Student: The target is a glutathione transferase from Sphaerobolus stellatus. Its site is mostly helical, with some strand and loop residues.

Target sequence: MPPQATLFSNTGVPNPAKIAIFLEELNIEYEVIQRSLRKGGPDGAQSAQFLELNPMGRVPVIIDHTNNDFSVWESAAILIYLAERFSPDGKYSGKTLEERAVISQWLLFDVSQLTPNLCEIYWYKRRHPVKDLDPSINEHYETEVYDLWSMLEHRLEKQDWMALDRMTIVG

Starting 73-residue minibinder: HKEDHPRILKFLADFVKGAAEYFRSDDDPEAAAEGIEILAEHVEITFEILEKYSGDNPKFKELRDKLMKYLRN

Tutor: The binder meets that site mainly through two helices. All structures and outcomes here are computed predictions, not measurements.

Student: Binder R7 forms a salt bridge with target E153, and binder T46 touches target W149. Imagine a version differing only by R7A and T46M. How would its affinity compare?

Tutor: Predicted affinity is roughly unchanged, so the starting design stays. A7 keeps a backbone hydrogen bond to E153, and M46 still meets W149. The salt bridge seems dispensable.

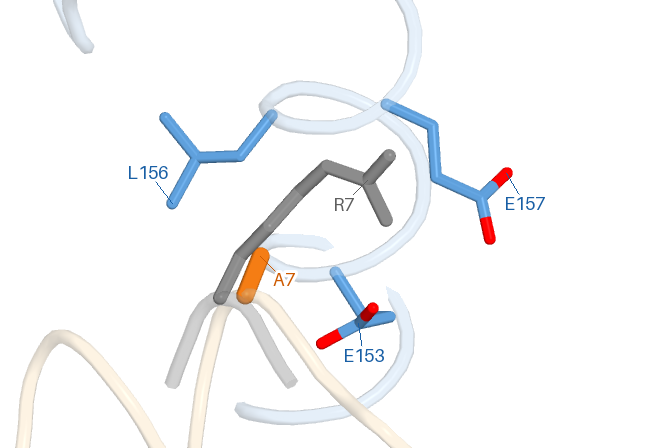
R7A beside target E153, L156 and E157, with the old side chain gray, the new orange and the target's residues blue. These views use one predicted model apiece and draw its polar contacts as dashes; the discussion ignores those that don't recur across predictions.

Student: Binder E41 hydrogen-bonds to target Y122 and pairs with target R126. Does E41R make a weaker binder?

Tutor: Yes, far weaker in the prediction, with no reliable placement on the target. A positive charge beside R126 probably causes repulsion.

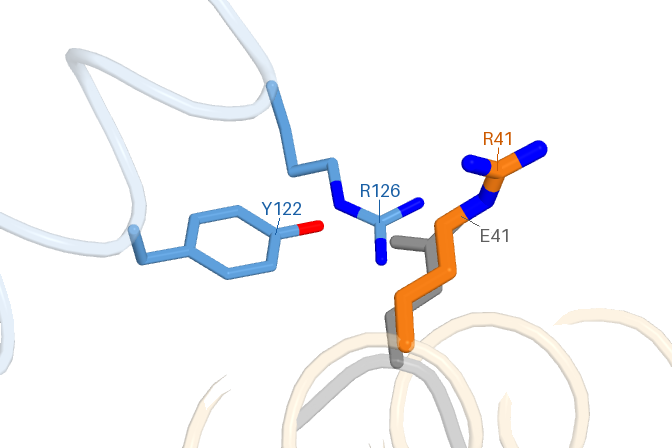
E41R laid onto the earlier pose, beside target Y122 and R126.

Student: Binder F11 grazes target G171, and binder A19 grazes target A17 and I21. What is the impact of F11I with A19L?

Tutor: Predicted binding strength falls sharply, leaving the pose uncertain. Leucine may crowd a tight spot, though either change could be responsible.

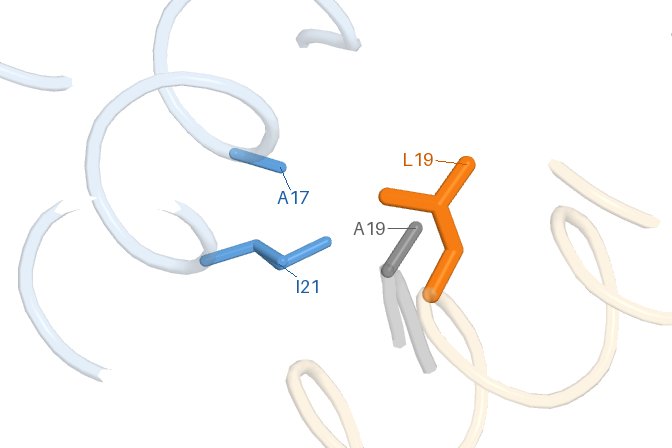
A19L beside target A17 and I21.

Student: Back at binder E41, beside target Y122 and R126, is binding better after E41K?

Tutor: No, it is predicted to be far worse, again without a dependable pose. Lysine and arginine faring alike supports charge repulsion.

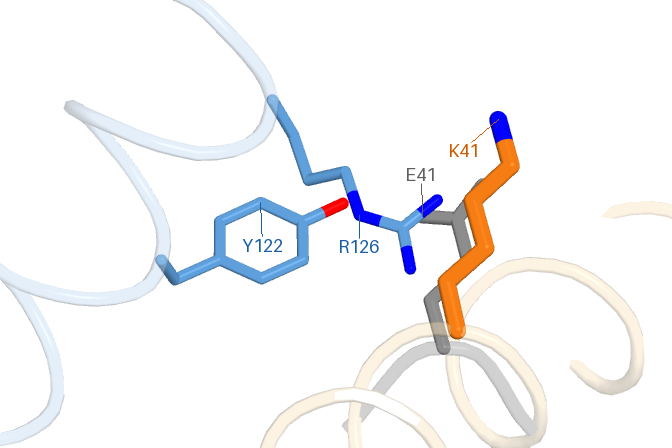
E41K laid onto the earlier pose, beside target Y122 and R126.

Student: Binder F15 touches target A17 and I21, binder H42 meets target Y122, and binder I49 nestles among target I121, E142, Y146 and W149. How does F15N, H42D and I49T together rank against the start?

Tutor: The start is predicted to bind far more strongly, and the variant has no trustworthy pose. These polar replacements probably strip away hydrophobic packing, but their effects cannot be separated.

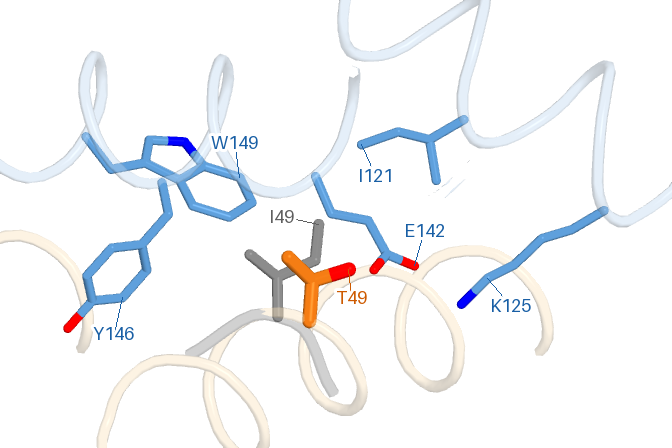
I49T among target I121, K125, E142, Y146 and W149.

Student: Binder I38 rests on target G12, and binder E48 pairs with target K125. How would affinity compare with I38V and E48D?

Tutor: Computed affinity is comparable, so neither is kept. Both shorter side chains preserve those contacts. Binder E41 loses its salt bridge to target R126, apparently at little cost.

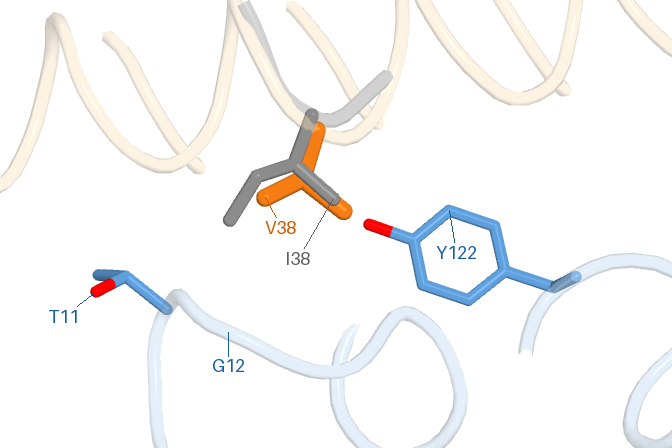
I38V beside target T11, G12 and Y122.

Student: Does E48A, at that same position facing target K125, weaken binding?

Tutor: Yes, predicted binding is weaker. Alanine makes no lasting target contact, suggesting that this salt bridge matters.

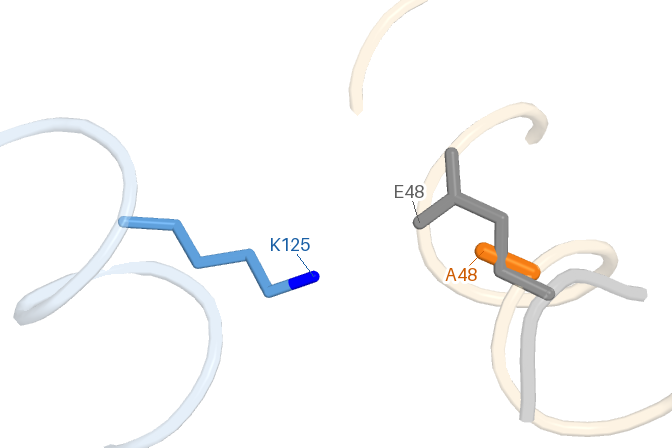
E48A beside target K125.

Student: Binder F11 skims target G171, binder I49 lies between target residues including I121 and W149, and binder S54 touches target Y146. What do F11P, I49V and S54Y do?

Tutor: Modelled binding drops steeply, with no clear pose. Proline may disrupt the first helix, valine may underfill its space, or tyrosine may crowd Y146.

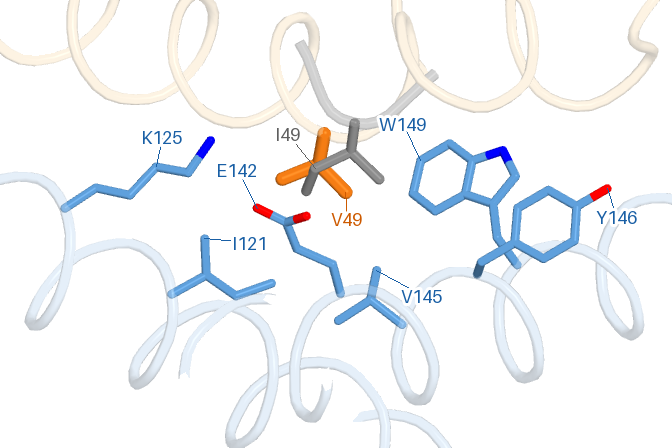
I49V among target I121, K125, E142, V145, Y146 and W149.

Student: Binder loop residue H5 touches target Y146 and E153 and hydrogen-bonds to target S150. Binder T46 meets target W149. Is binding better after H5F and T46V?

Tutor: Yes, it is predicted to be better, making this the best design so far. F5 lies against target Y146, W149, S150 and E153, while V46 retains W149. Nonpolar side chains plausibly suit this aromatic patch, though neither change earns sole credit.

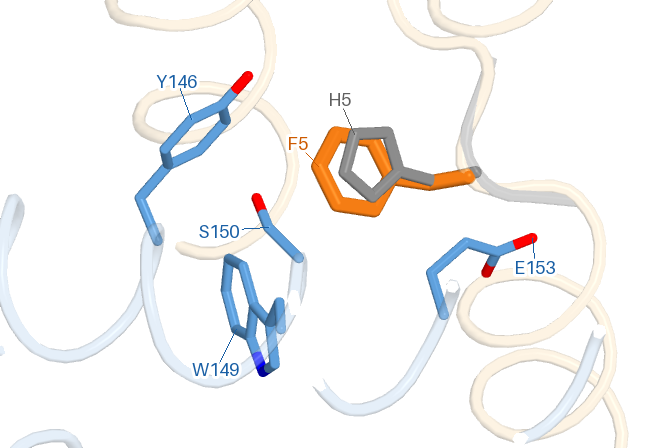
H5F beside target Y146, W149, S150 and E153.

Student: In that design, binder E41 hydrogen-bonds to target Y122, and binder E48 pairs with target K125. How does E41Y with E48T rank?

Tutor: The best design so far has stronger predicted binding. Y41 touches target Y122 and R126 without the hydrogen bond, and T48 hardly reaches K125. Either loss could matter.

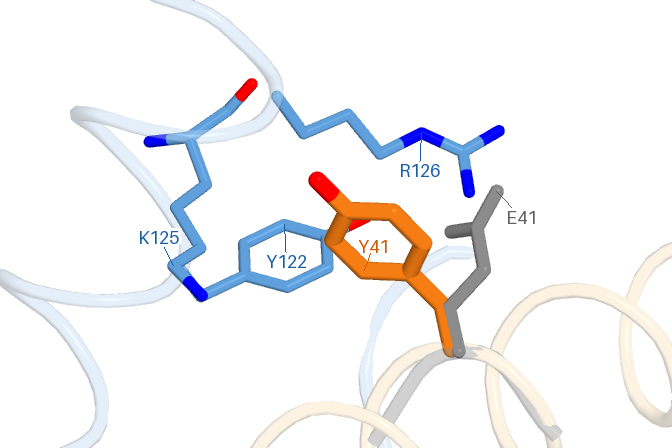
E41Y beside target Y122, K125 and R126.

Student: Binder P6, E34 and E48 contact target E153, T11 and K125, respectively. Imagine P6N, E34R and E48A together. How would affinity compare?

Tutor: Predicted affinity is lower. N6 gains a backbone hydrogen bond to E153, but R34 and A48 hold no steady contacts. E48A hurts alone, so it may explain this step.

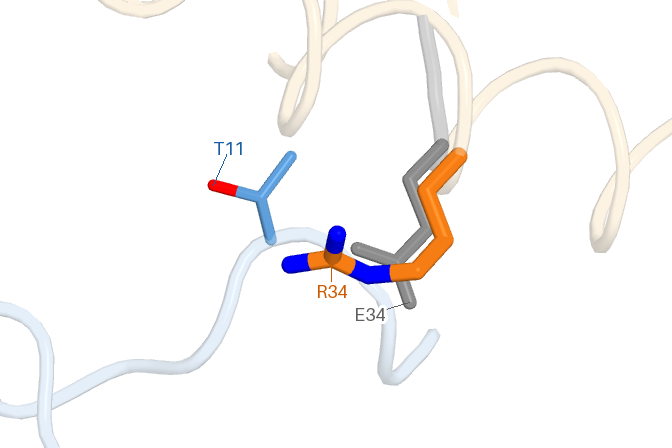
E34R beside target T11.

Student: Binder E3 grazes target S150 and E153, and binder F15 touches target K18 and I21. Binder Y22 sits among target L7, A17, A20 and V32, hydrogen-bonding to target S9. Do E3P, F15Y and Y22F weaken binding?

Tutor: It is predicted to be stronger, in fact, and all three carry forward. Y15 hydrogen-bonds to the backbone of target P14, F22 keeps the pocket without the S9 bond, and P3 only brushes target Y146. A hydroxyl may be more useful at binder position 15 than 22, but no change is isolated.

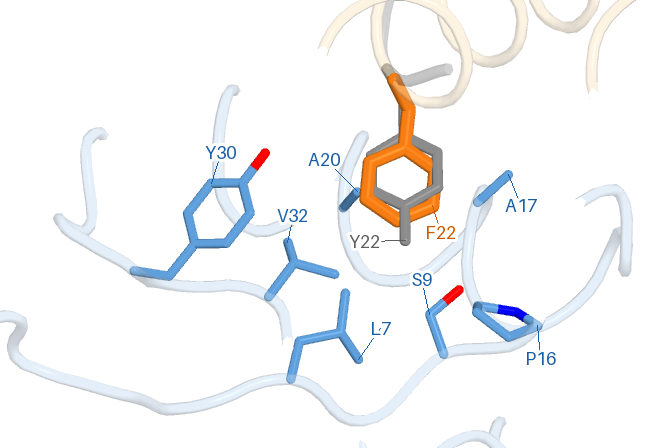
Y22F among target L7, S9, P16, A17, A20, Y30 and V32.

Student: Binder F5 covers the target's W149 patch, binder F11 touches target L156, and binder I45 meets target Y122, K125 and R126. What is the impact of F5L, F11L and I45M?

Tutor: Computed binding strength decreases greatly. L5 loses target W149 and S150, L11 scarcely reaches L156, and M45 shifts to target I121 and Y122. The leucines may lack the rings' reach, though methionine could contribute.

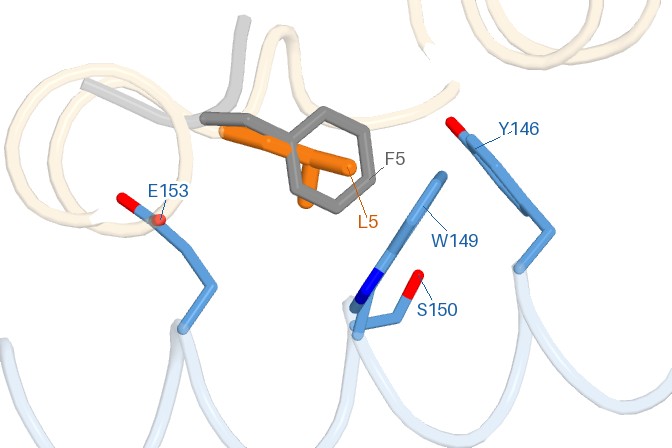
F5L beside target Y146, W149, S150 and E153.

Student: Binder P6 begins the first helix, against target E153. Is binding better after P6F, or not?

Tutor: Better, the prediction says, and the change is kept. F6 makes a backbone hydrogen bond to E153, and binder F11 gains target W161 and G171. Proline has no backbone NH to donate, so its removal may matter more than the new ring.

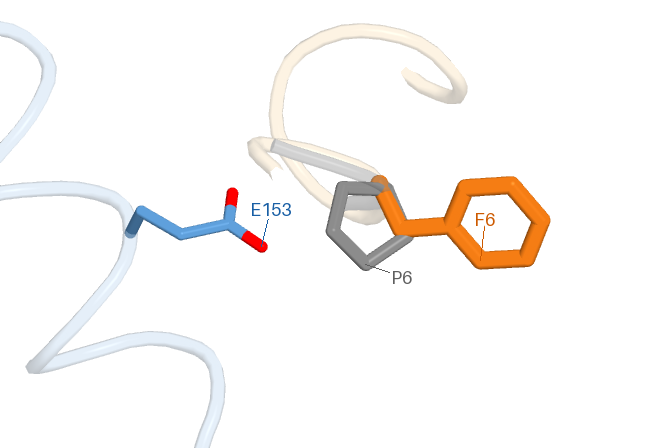
P6F beside target E153.

Student: Binder F5 still covers target Y146 and W149, and binder F22 fills the pocket around target L7 and V32. Rank F5S with F22L against the best design so far.

Tutor: The variant's predicted binding is far weaker. S5 merely grazes target E153, and L22 loses target L7 and S9. Binder F6 moves onto the vacated aromatic patch but loses its backbone bond, and apparently cannot compensate.

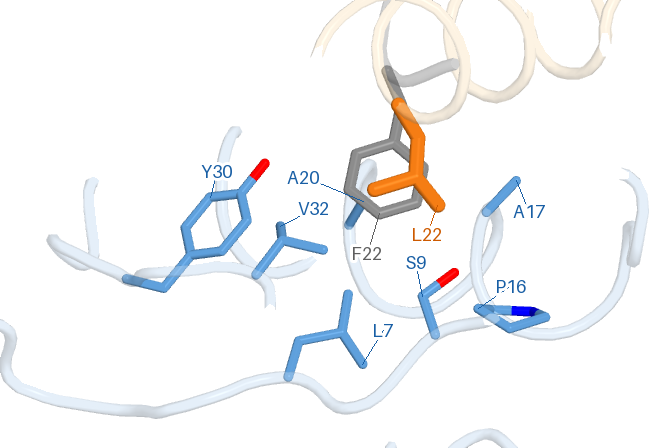
F22L among target L7, S9, P16, A17, A20, Y30 and V32.

Student: Binder E48 pairs with target K125, and binder S54 touches target Y146. How would a version with E48D and S54T compare?

Tutor: Its expected affinity is lower. T54 retains Y146, but D48 hardly reaches K125. Aspartate keeps that bridge in the earlier step, so its reach may be marginal. S54T could also contribute.

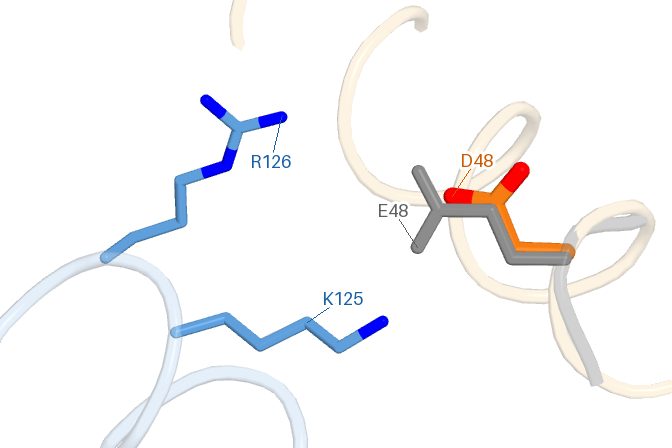
E48D beside target K125 and R126.

Student: Binder A19 skims target A17 and I21, binder F22 occupies its pocket, and binder E34 now pairs with target R38. Do A19L, F22Y and E34W weaken binding?

Tutor: Yes, greatly, by prediction. Y22 bonds to target S9 but loses target L7, P16 and V32, and W34 forfeits the salt bridge. L19 presses on target P14 and A17, while binder Y15 loses its bond to P14. Leucine may be displacing its neighbors, though it is never tested alone.

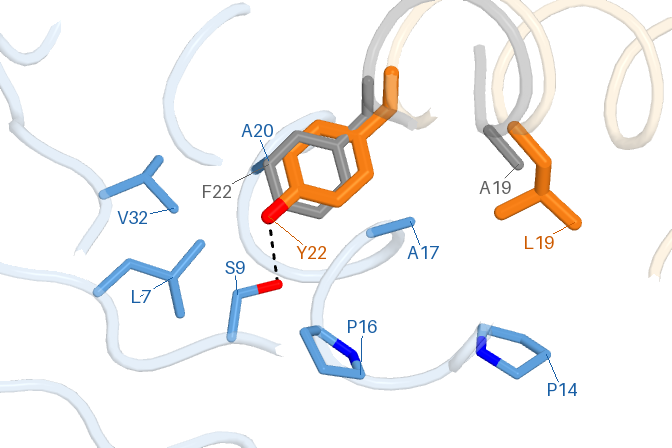
F22Y and A19L among target L7, S9, P14, P16, A17, A20 and V32.

Student: Binder F22 touches target L7, S9, P16, A17, A20 and V32. What does F22Q alone do?

Tutor: Predicted binding strength drops sharply. Glutamine retains only A20, suggesting that a flexible polar chain cannot replace a ring in this largely hydrophobic pocket.

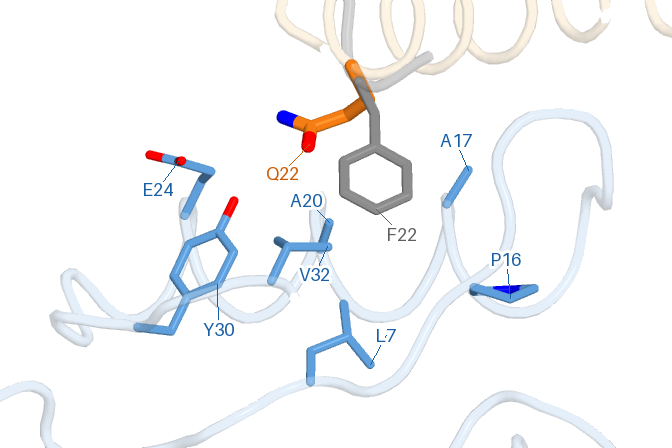
F22Q among target L7, P16, A17, A20, E24, Y30 and V32.

Student: Which design is best overall?

Tutor: The one carrying E3P, H5F, P6F, F15Y, Y22F and T46V. It is predicted to bind far better than the start, with a confidently modelled interface.

Final sequence: HKPDFFRILKFLADYVKGAAEFFRSDDDPEAAAEGIEILAEHVEIVFEILEKYSGDNPKFKELRDKLMKYLRN

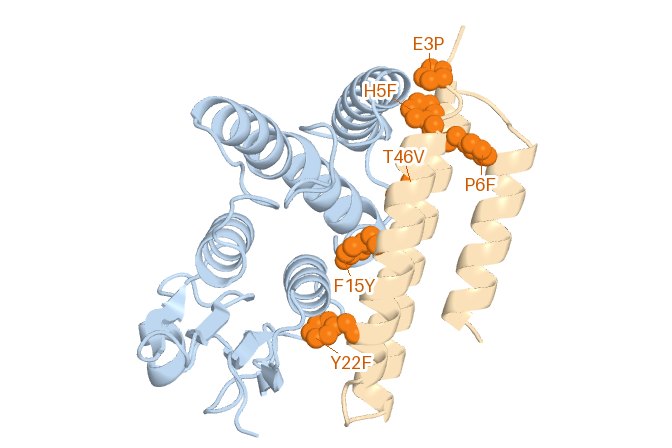
The final complex, with the target pale blue, the binder pale orange and side chains that differ from the start as orange spheres.

Student: What does this target want from a binder?

Tutor: The predictions favor aromatic anchors: binder F22 in the pocket by target L7 and V32, and binder F5 against target Y146 and W149. They also favor a backbone donor at binder position 6 for target E153, and glutamates at binder 41 and 48, facing target R126 and K125. Binder Y15, bonding to target P14, and hydrophobic F11, I45, V46 and I49 appear useful too, though their evidence, like that for F5, comes from combined changes.

On the binder, the predictions argue against positive charge at 41, losing the salt bridge at 48, and smaller or polar replacements for the anchor rings. Less certainly, they also disfavor bulk at 19 and proline within the first helix.